A leucine stands out from a helix of the target, a response regulatory domain-containing protein, in the middle of a nonpolar strip edged by charged residues. A 91-residue minibinder lays two helices along this strip.

Target sequence: MLVVDDNKVIRQLIRVNLELEGIEVVTAADGAECLEVVHQVRPDLVTLDVAMPRLDGLRAAARLRSDPRTRDLPLAIISACTRYEVESGLEVGVDAFLAKPFEPGELVRVVRQLIERRRRGSGGRDGVSGGGTSEGSDLGGAERAAGHASG

Starting binder: SRHRLDRERKRLARQFEKALEETLAFLEELRRRTGNSPENRRNARRLDRFVNKYLHVLENPEEFSEAAKRQFEEDLEDLREFKRELERALQ

All structures and outcomes here are computational predictions, and none has been checked by experiment. Every swap is made in the binder, on the best design so far, and is judged against that design.

Round 1 puts asparagine in place of Glu28, which rests against the target's Val16 from the first helix. The variant ranks higher and is carried forward. Asn28 only grazes target Gln12 and Val16, while binder Arg31 settles onto Val16, but the contacts offer no clear explanation.

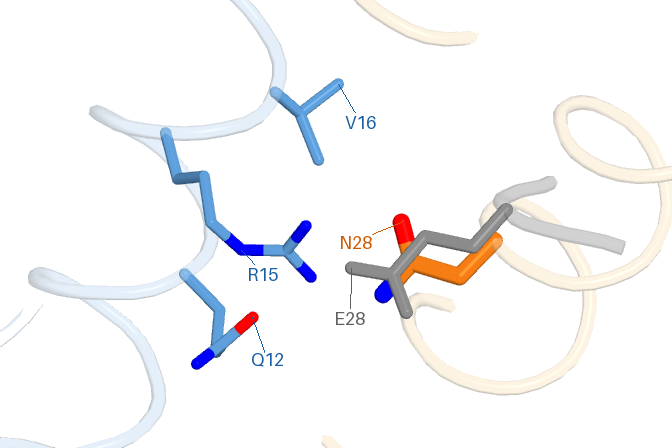
Asparagine in place of Glu28 near target Gln12, Arg15 and Val16, with the old side chain gray, the new one orange and target residues blue. Here and below, any dashes link polar atoms that lie close in one sampled model; the description keeps to bonds found in a majority of the models.

Round 2 combines proline in place of Glu21, which touches target Val9, with isoleucine in place of Leu55, which meets target Ile10 and Pro101. Predicted binding is greatly reduced, and the binder has no reliable placement. Proline may disrupt the first helix, though neither swap is tested alone.

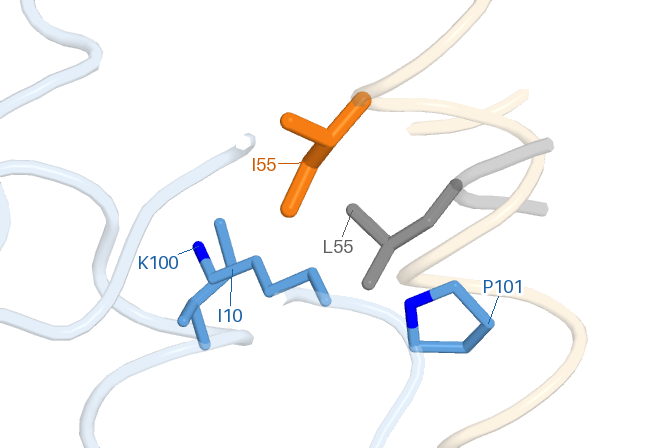
Isoleucine in place of Leu55, beside target Ile10, Lys100 and Pro101.

Round 3 tries leucine in place of Asp48, a second-helix residue that contacts target Leu13 and Pro104 and hydrogen-bonds to Asn17. The design ranks far lower, with no dependable complex. Losing the hydrogen bond may be costly among these neighbors.

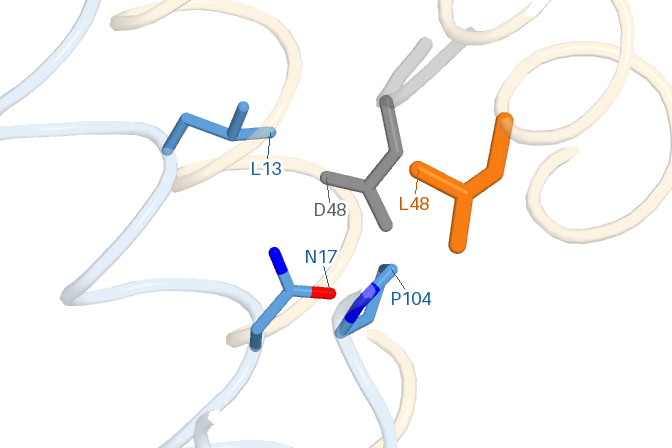
Leucine in place of Asp48, overlaid on the earlier pose with target Leu13, Asn17 and Pro104.

Round 4 sets leucine in place of Ala44, which lightly brushes target Val16, Asn17 and Leu20. By the model, this variant is less likely to bind. The leucine presses against all three, so its bulk may hold the second helix away from the target.

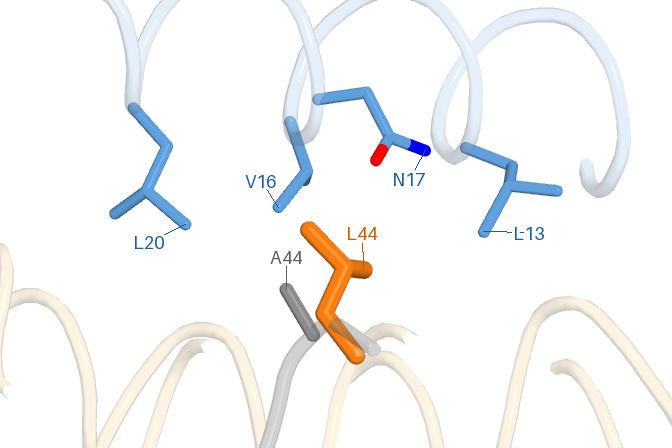
Leucine in place of Ala44, facing target Leu13, Val16, Asn17 and Leu20.

Round 5 introduces glutamine in place of Asn28, which skims target Gln12 and Val16, and phenylalanine in place of both Leu47 and Val51, which sit on target Leu13. The combination is predicted to be very damaging. No convincing arrangement emerges; two rings may crowd Leu13, but the swaps cannot be separated.

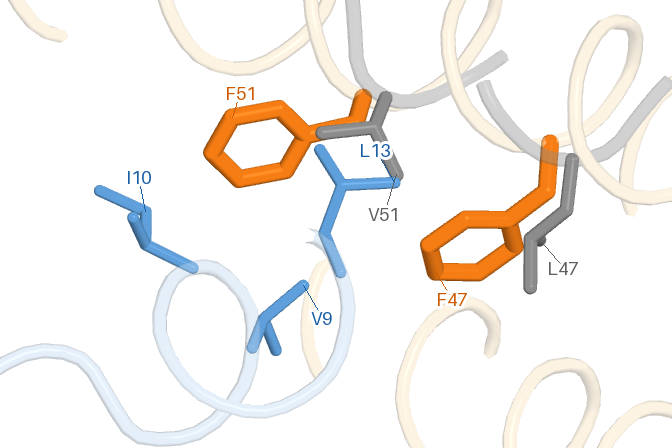
Phenylalanine in place of Val51 and Leu47, near target Val9, Ile10 and Leu13.

Round 6 pairs leucine in place of Asp48, the neighbor of target Leu13, Asn17 and Pro104, with aspartate in place of Ser65, a loop residue without lasting target contact. It ranks far lower, and its position on the target is uncertain. Round 3 suggests that the leucine suffices to explain this.

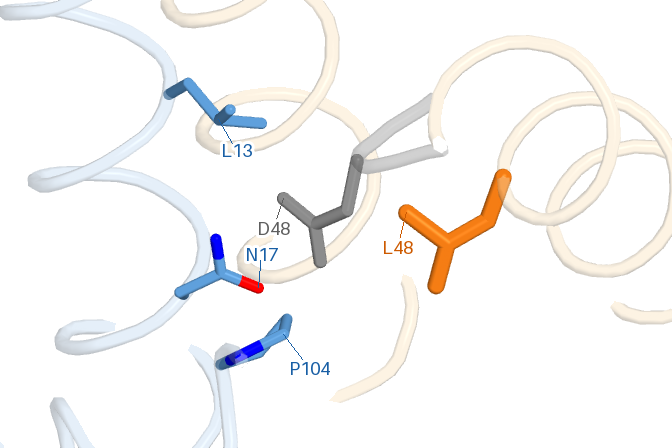
Leucine in place of Asp48, superimposed on the earlier pose beside target Leu13, Asn17 and Pro104.

Round 7 uses valine in place of Arg31, which touches target Val16 and forms a salt bridge with Glu19, and tyrosine in place of Asp48, the hydrogen-bond partner of target Asn17. Predicted binding is reduced. On the target, valine reaches Leu20 and tyrosine covers Leu13, Phe102 and Pro104, which apparently does not repay the lost polar interactions.

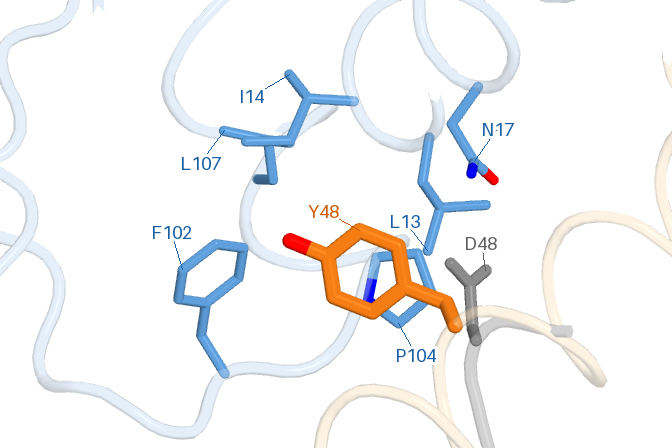
Tyrosine in place of Asp48, among target Leu13, Asn17, Phe102 and Pro104.

Round 8 has leucine in place of Arg41, which lies against target Leu20, hydrogen-bonds to its backbone and pairs with target Glu21. The model finds binding much less likely and cannot place the binder confidently. Leucine supplies neither polar interaction, so an anchor is probably lost.

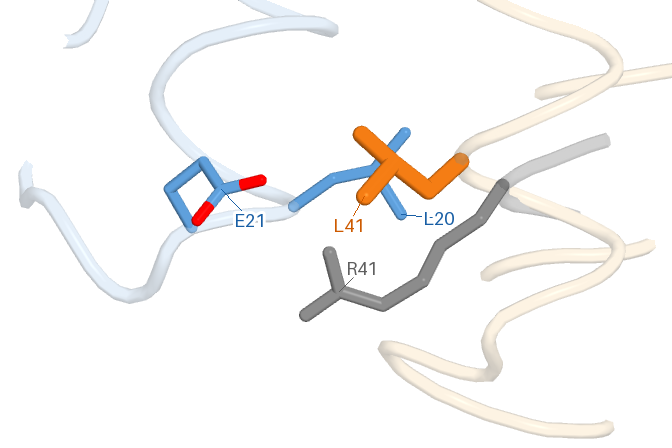
Leucine in place of Arg41, next to target Leu20 and Glu21.

Round 9 tests leucine in place of Asn28, at the fringe of target Gln12 and Val16. The variant ranks far lower, without a settled binding mode. This edge, near target Arg15 and Glu19, may prefer a polar side chain.

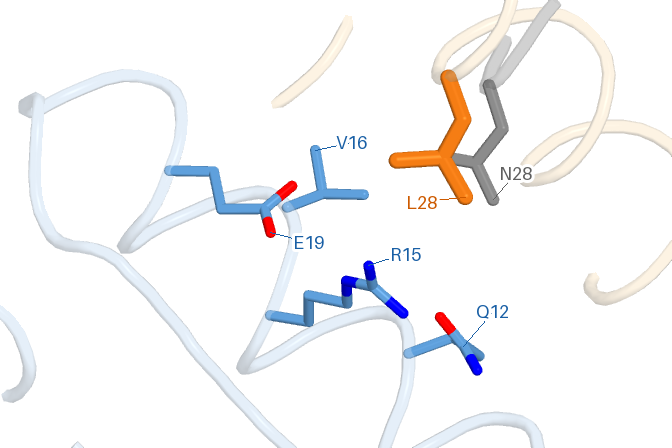
Leucine in place of Asn28, with target Gln12, Arg15, Val16 and Glu19.

Round 10 brings isoleucine in place of the binder's Leu20, which touches target Val9, and arginine in place of Leu55, which touches target Ile10 and Pro101. Predicted binding is improved, and both swaps are kept. Ile20 stays on Val9, while Arg55 lies along target Ile10 and Lys100 and forms a salt bridge with Asp5. That bridge plausibly outweighs repulsion from Lys100, although the isoleucine may contribute.

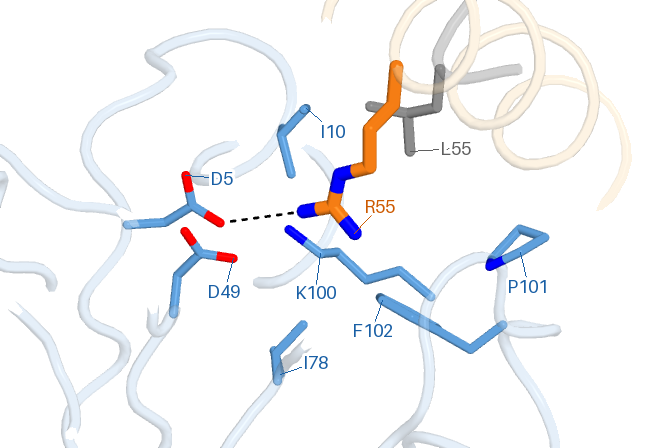
Arginine in place of Leu55, among target Asp5, Ile10, Asp49 and Lys100.

Round 11 joins glutamine in place of Ala44, which sits lightly on the target helix around Asn17, with glutamate in place of Arg55, the partner of target Asp5. Together they are predicted to be severely damaging, leaving no trustworthy complex. Repulsion from Asp5, crowding at binder position 44, or both could be responsible.

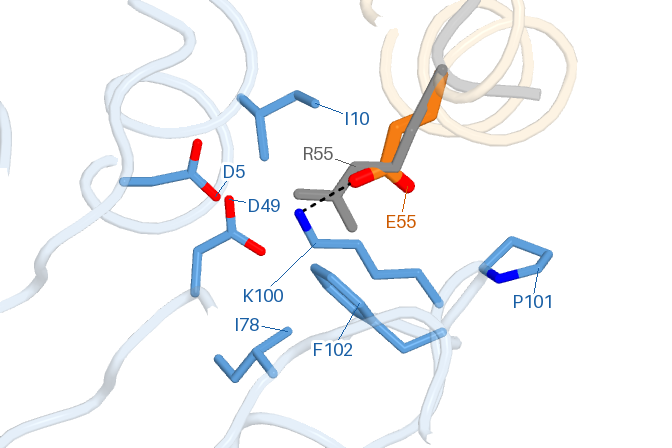
Glutamate in place of Arg55, near target Asp5, Asp49 and Lys100.

Round 12 puts glycine in place of Val51, which rests on target Ile10 and Leu13. The design ranks higher and becomes the best so far. Glycine hardly reaches either residue, but binder Ala44 and Arg45 gain backbone hydrogen bonds to target Asn17, and binder Ile20 meets Leu13. Although glycine usually destabilizes helices, removing the side chain may let this one sit closer.

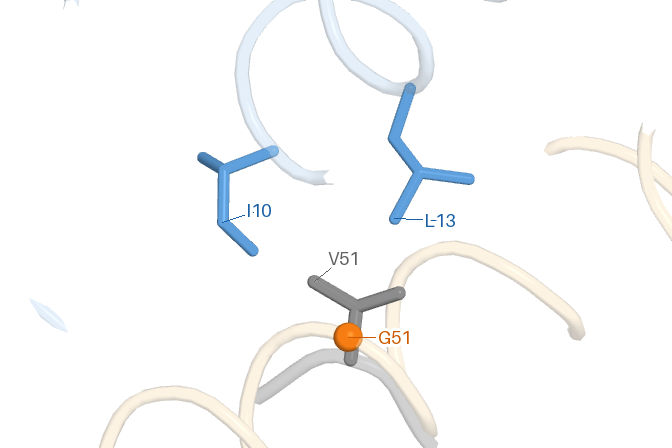
Glycine in place of Val51, opposite target Ile10 and Leu13.

Round 13 tries isoleucine in place of Ala44, whose backbone bonds to target Asn17, and phenylalanine in place of Tyr54, which touches target Val9. The pair ranks lower. On the target, Ile44 contacts Val16 and Leu20, and Phe54 contacts Asn7, Val9 and Ile10. The backbone bonds to Asn17 disappear, consistent with excess bulk at position 44, though the phenylalanine may share the blame.

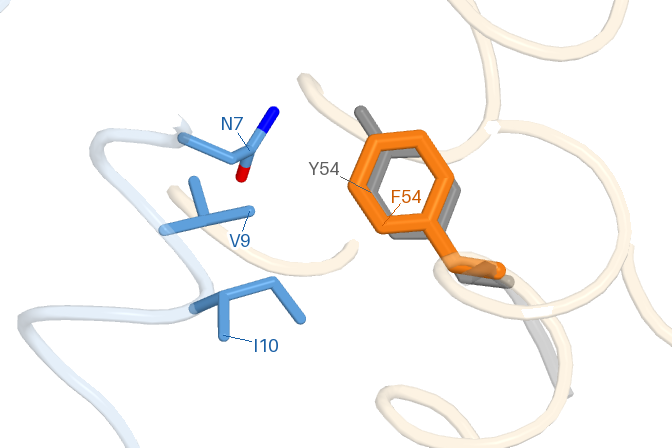
Phenylalanine in place of Tyr54, beside target Asn7, Val9 and Ile10.

Round 14 combines valine in place of Gly35, methionine in place of Gly51 and aspartate in place of Glu59. On the target, the old residues respectively graze Leu20, skim Ile10 and Leu13, and pair with Lys100. Predicted binding is sharply reduced. Met51 contacts target Val9, Ile10 and Leu13, while Val35 and Asp59 make no stable contact. Renewed bulk, a strained loop or the lost salt bridge could each matter.

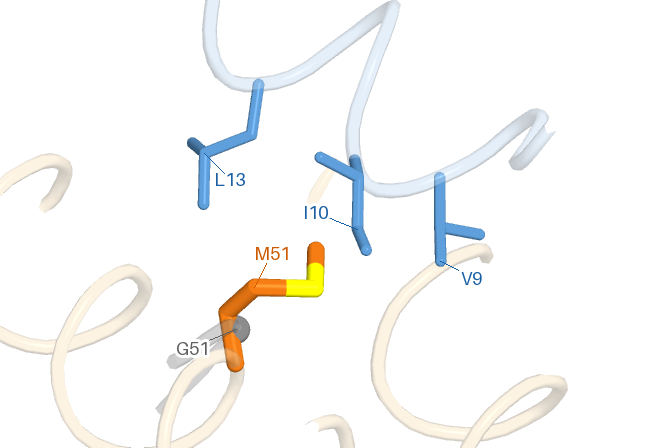
Methionine in place of Gly51, facing target Val9, Ile10 and Leu13.

Round 15 sets leucine in place of Ile20, glutamate in place of Asn28 and leucine in place of Asp48. On the target, the isoleucine touches Val9 and Leu13, the asparagine brushes Val16, and the aspartate now meets only Pro104. The variant ranks far higher, and all three swaps are kept. Binder Leu20 stays on Val9, Glu28 pairs with target Arg15, and Leu48 nestles among target Leu13, Ile14, Asn17, Phe102 and Pro104. Leu48 was predicted to be damaging in round 3, so context matters. Perhaps Gly51 now lets it reach this largely nonpolar hollow, but no swap here is isolated.

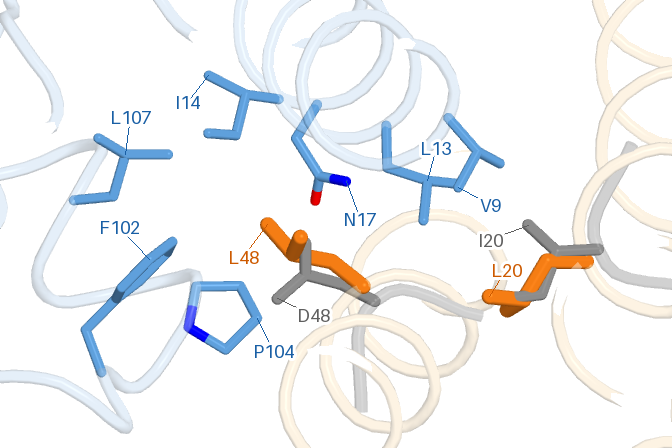
Leucine in place of Asp48 and Ile20, with target Val9, Leu13, Ile14, Phe102 and Pro104.

Round 16 tests methionine in place of Leu58, which just reaches target Asn7. Predicted binding is essentially unchanged, and the leucine stays. Methionine makes no persistent contact, suggesting a peripheral position.

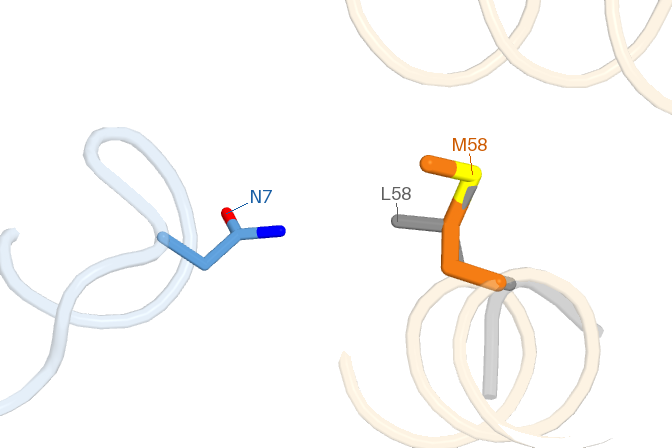
Methionine in place of Leu58, near target Asn7.

The best design overall comes from round 15 and ranks far higher than the start, from which it differs by Leu48, Gly51 and Arg55.

Final binder: SRHRLDRERKRLARQFEKALEETLAFLEELRRRTGNSPENRRNARRLLRFGNKYRHVLENPEEFSEAAKRQFEEDLEDLREFKRELERALQ

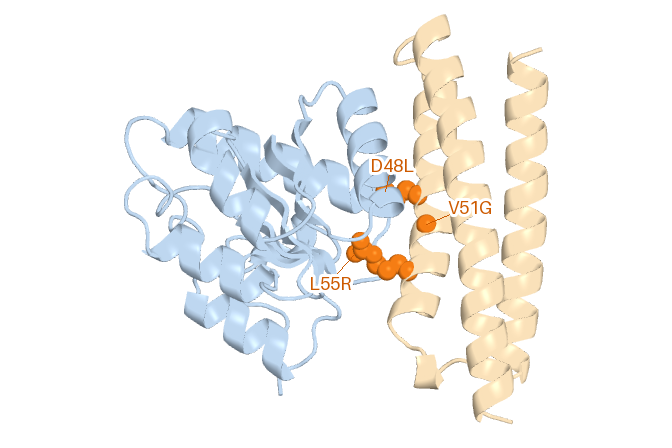
The final complex, with the target pale blue, the binder pale orange and side chains that differ from the start as orange spheres.

The predictions favor a binder that covers the target's Val9, Leu13 and Val16 with nonpolar side chains, here leucines at binder positions 20, 24 and 47. On the second helix, they favor small residues at 44 and 51, with the backbone close to target Asn17. In that setting, leucine at 48 suits the hollow beside target Phe102 and Pro104.

Around this core, the favored design matches charges: binder Arg41 and Arg45 to target Glu21, Arg31 to target Glu19, Glu28 to target Arg15, Arg49 to target Glu103, Arg55 to target Asp5 and Asp49, and Glu59 to target Lys100. The predictions argue against leucine at binder positions 28, 41 or 44, or at 48 without its accompanying changes. On the weaker evidence of combined swaps, they also discourage bulk at 51, an acid at 55 and proline within the first helix.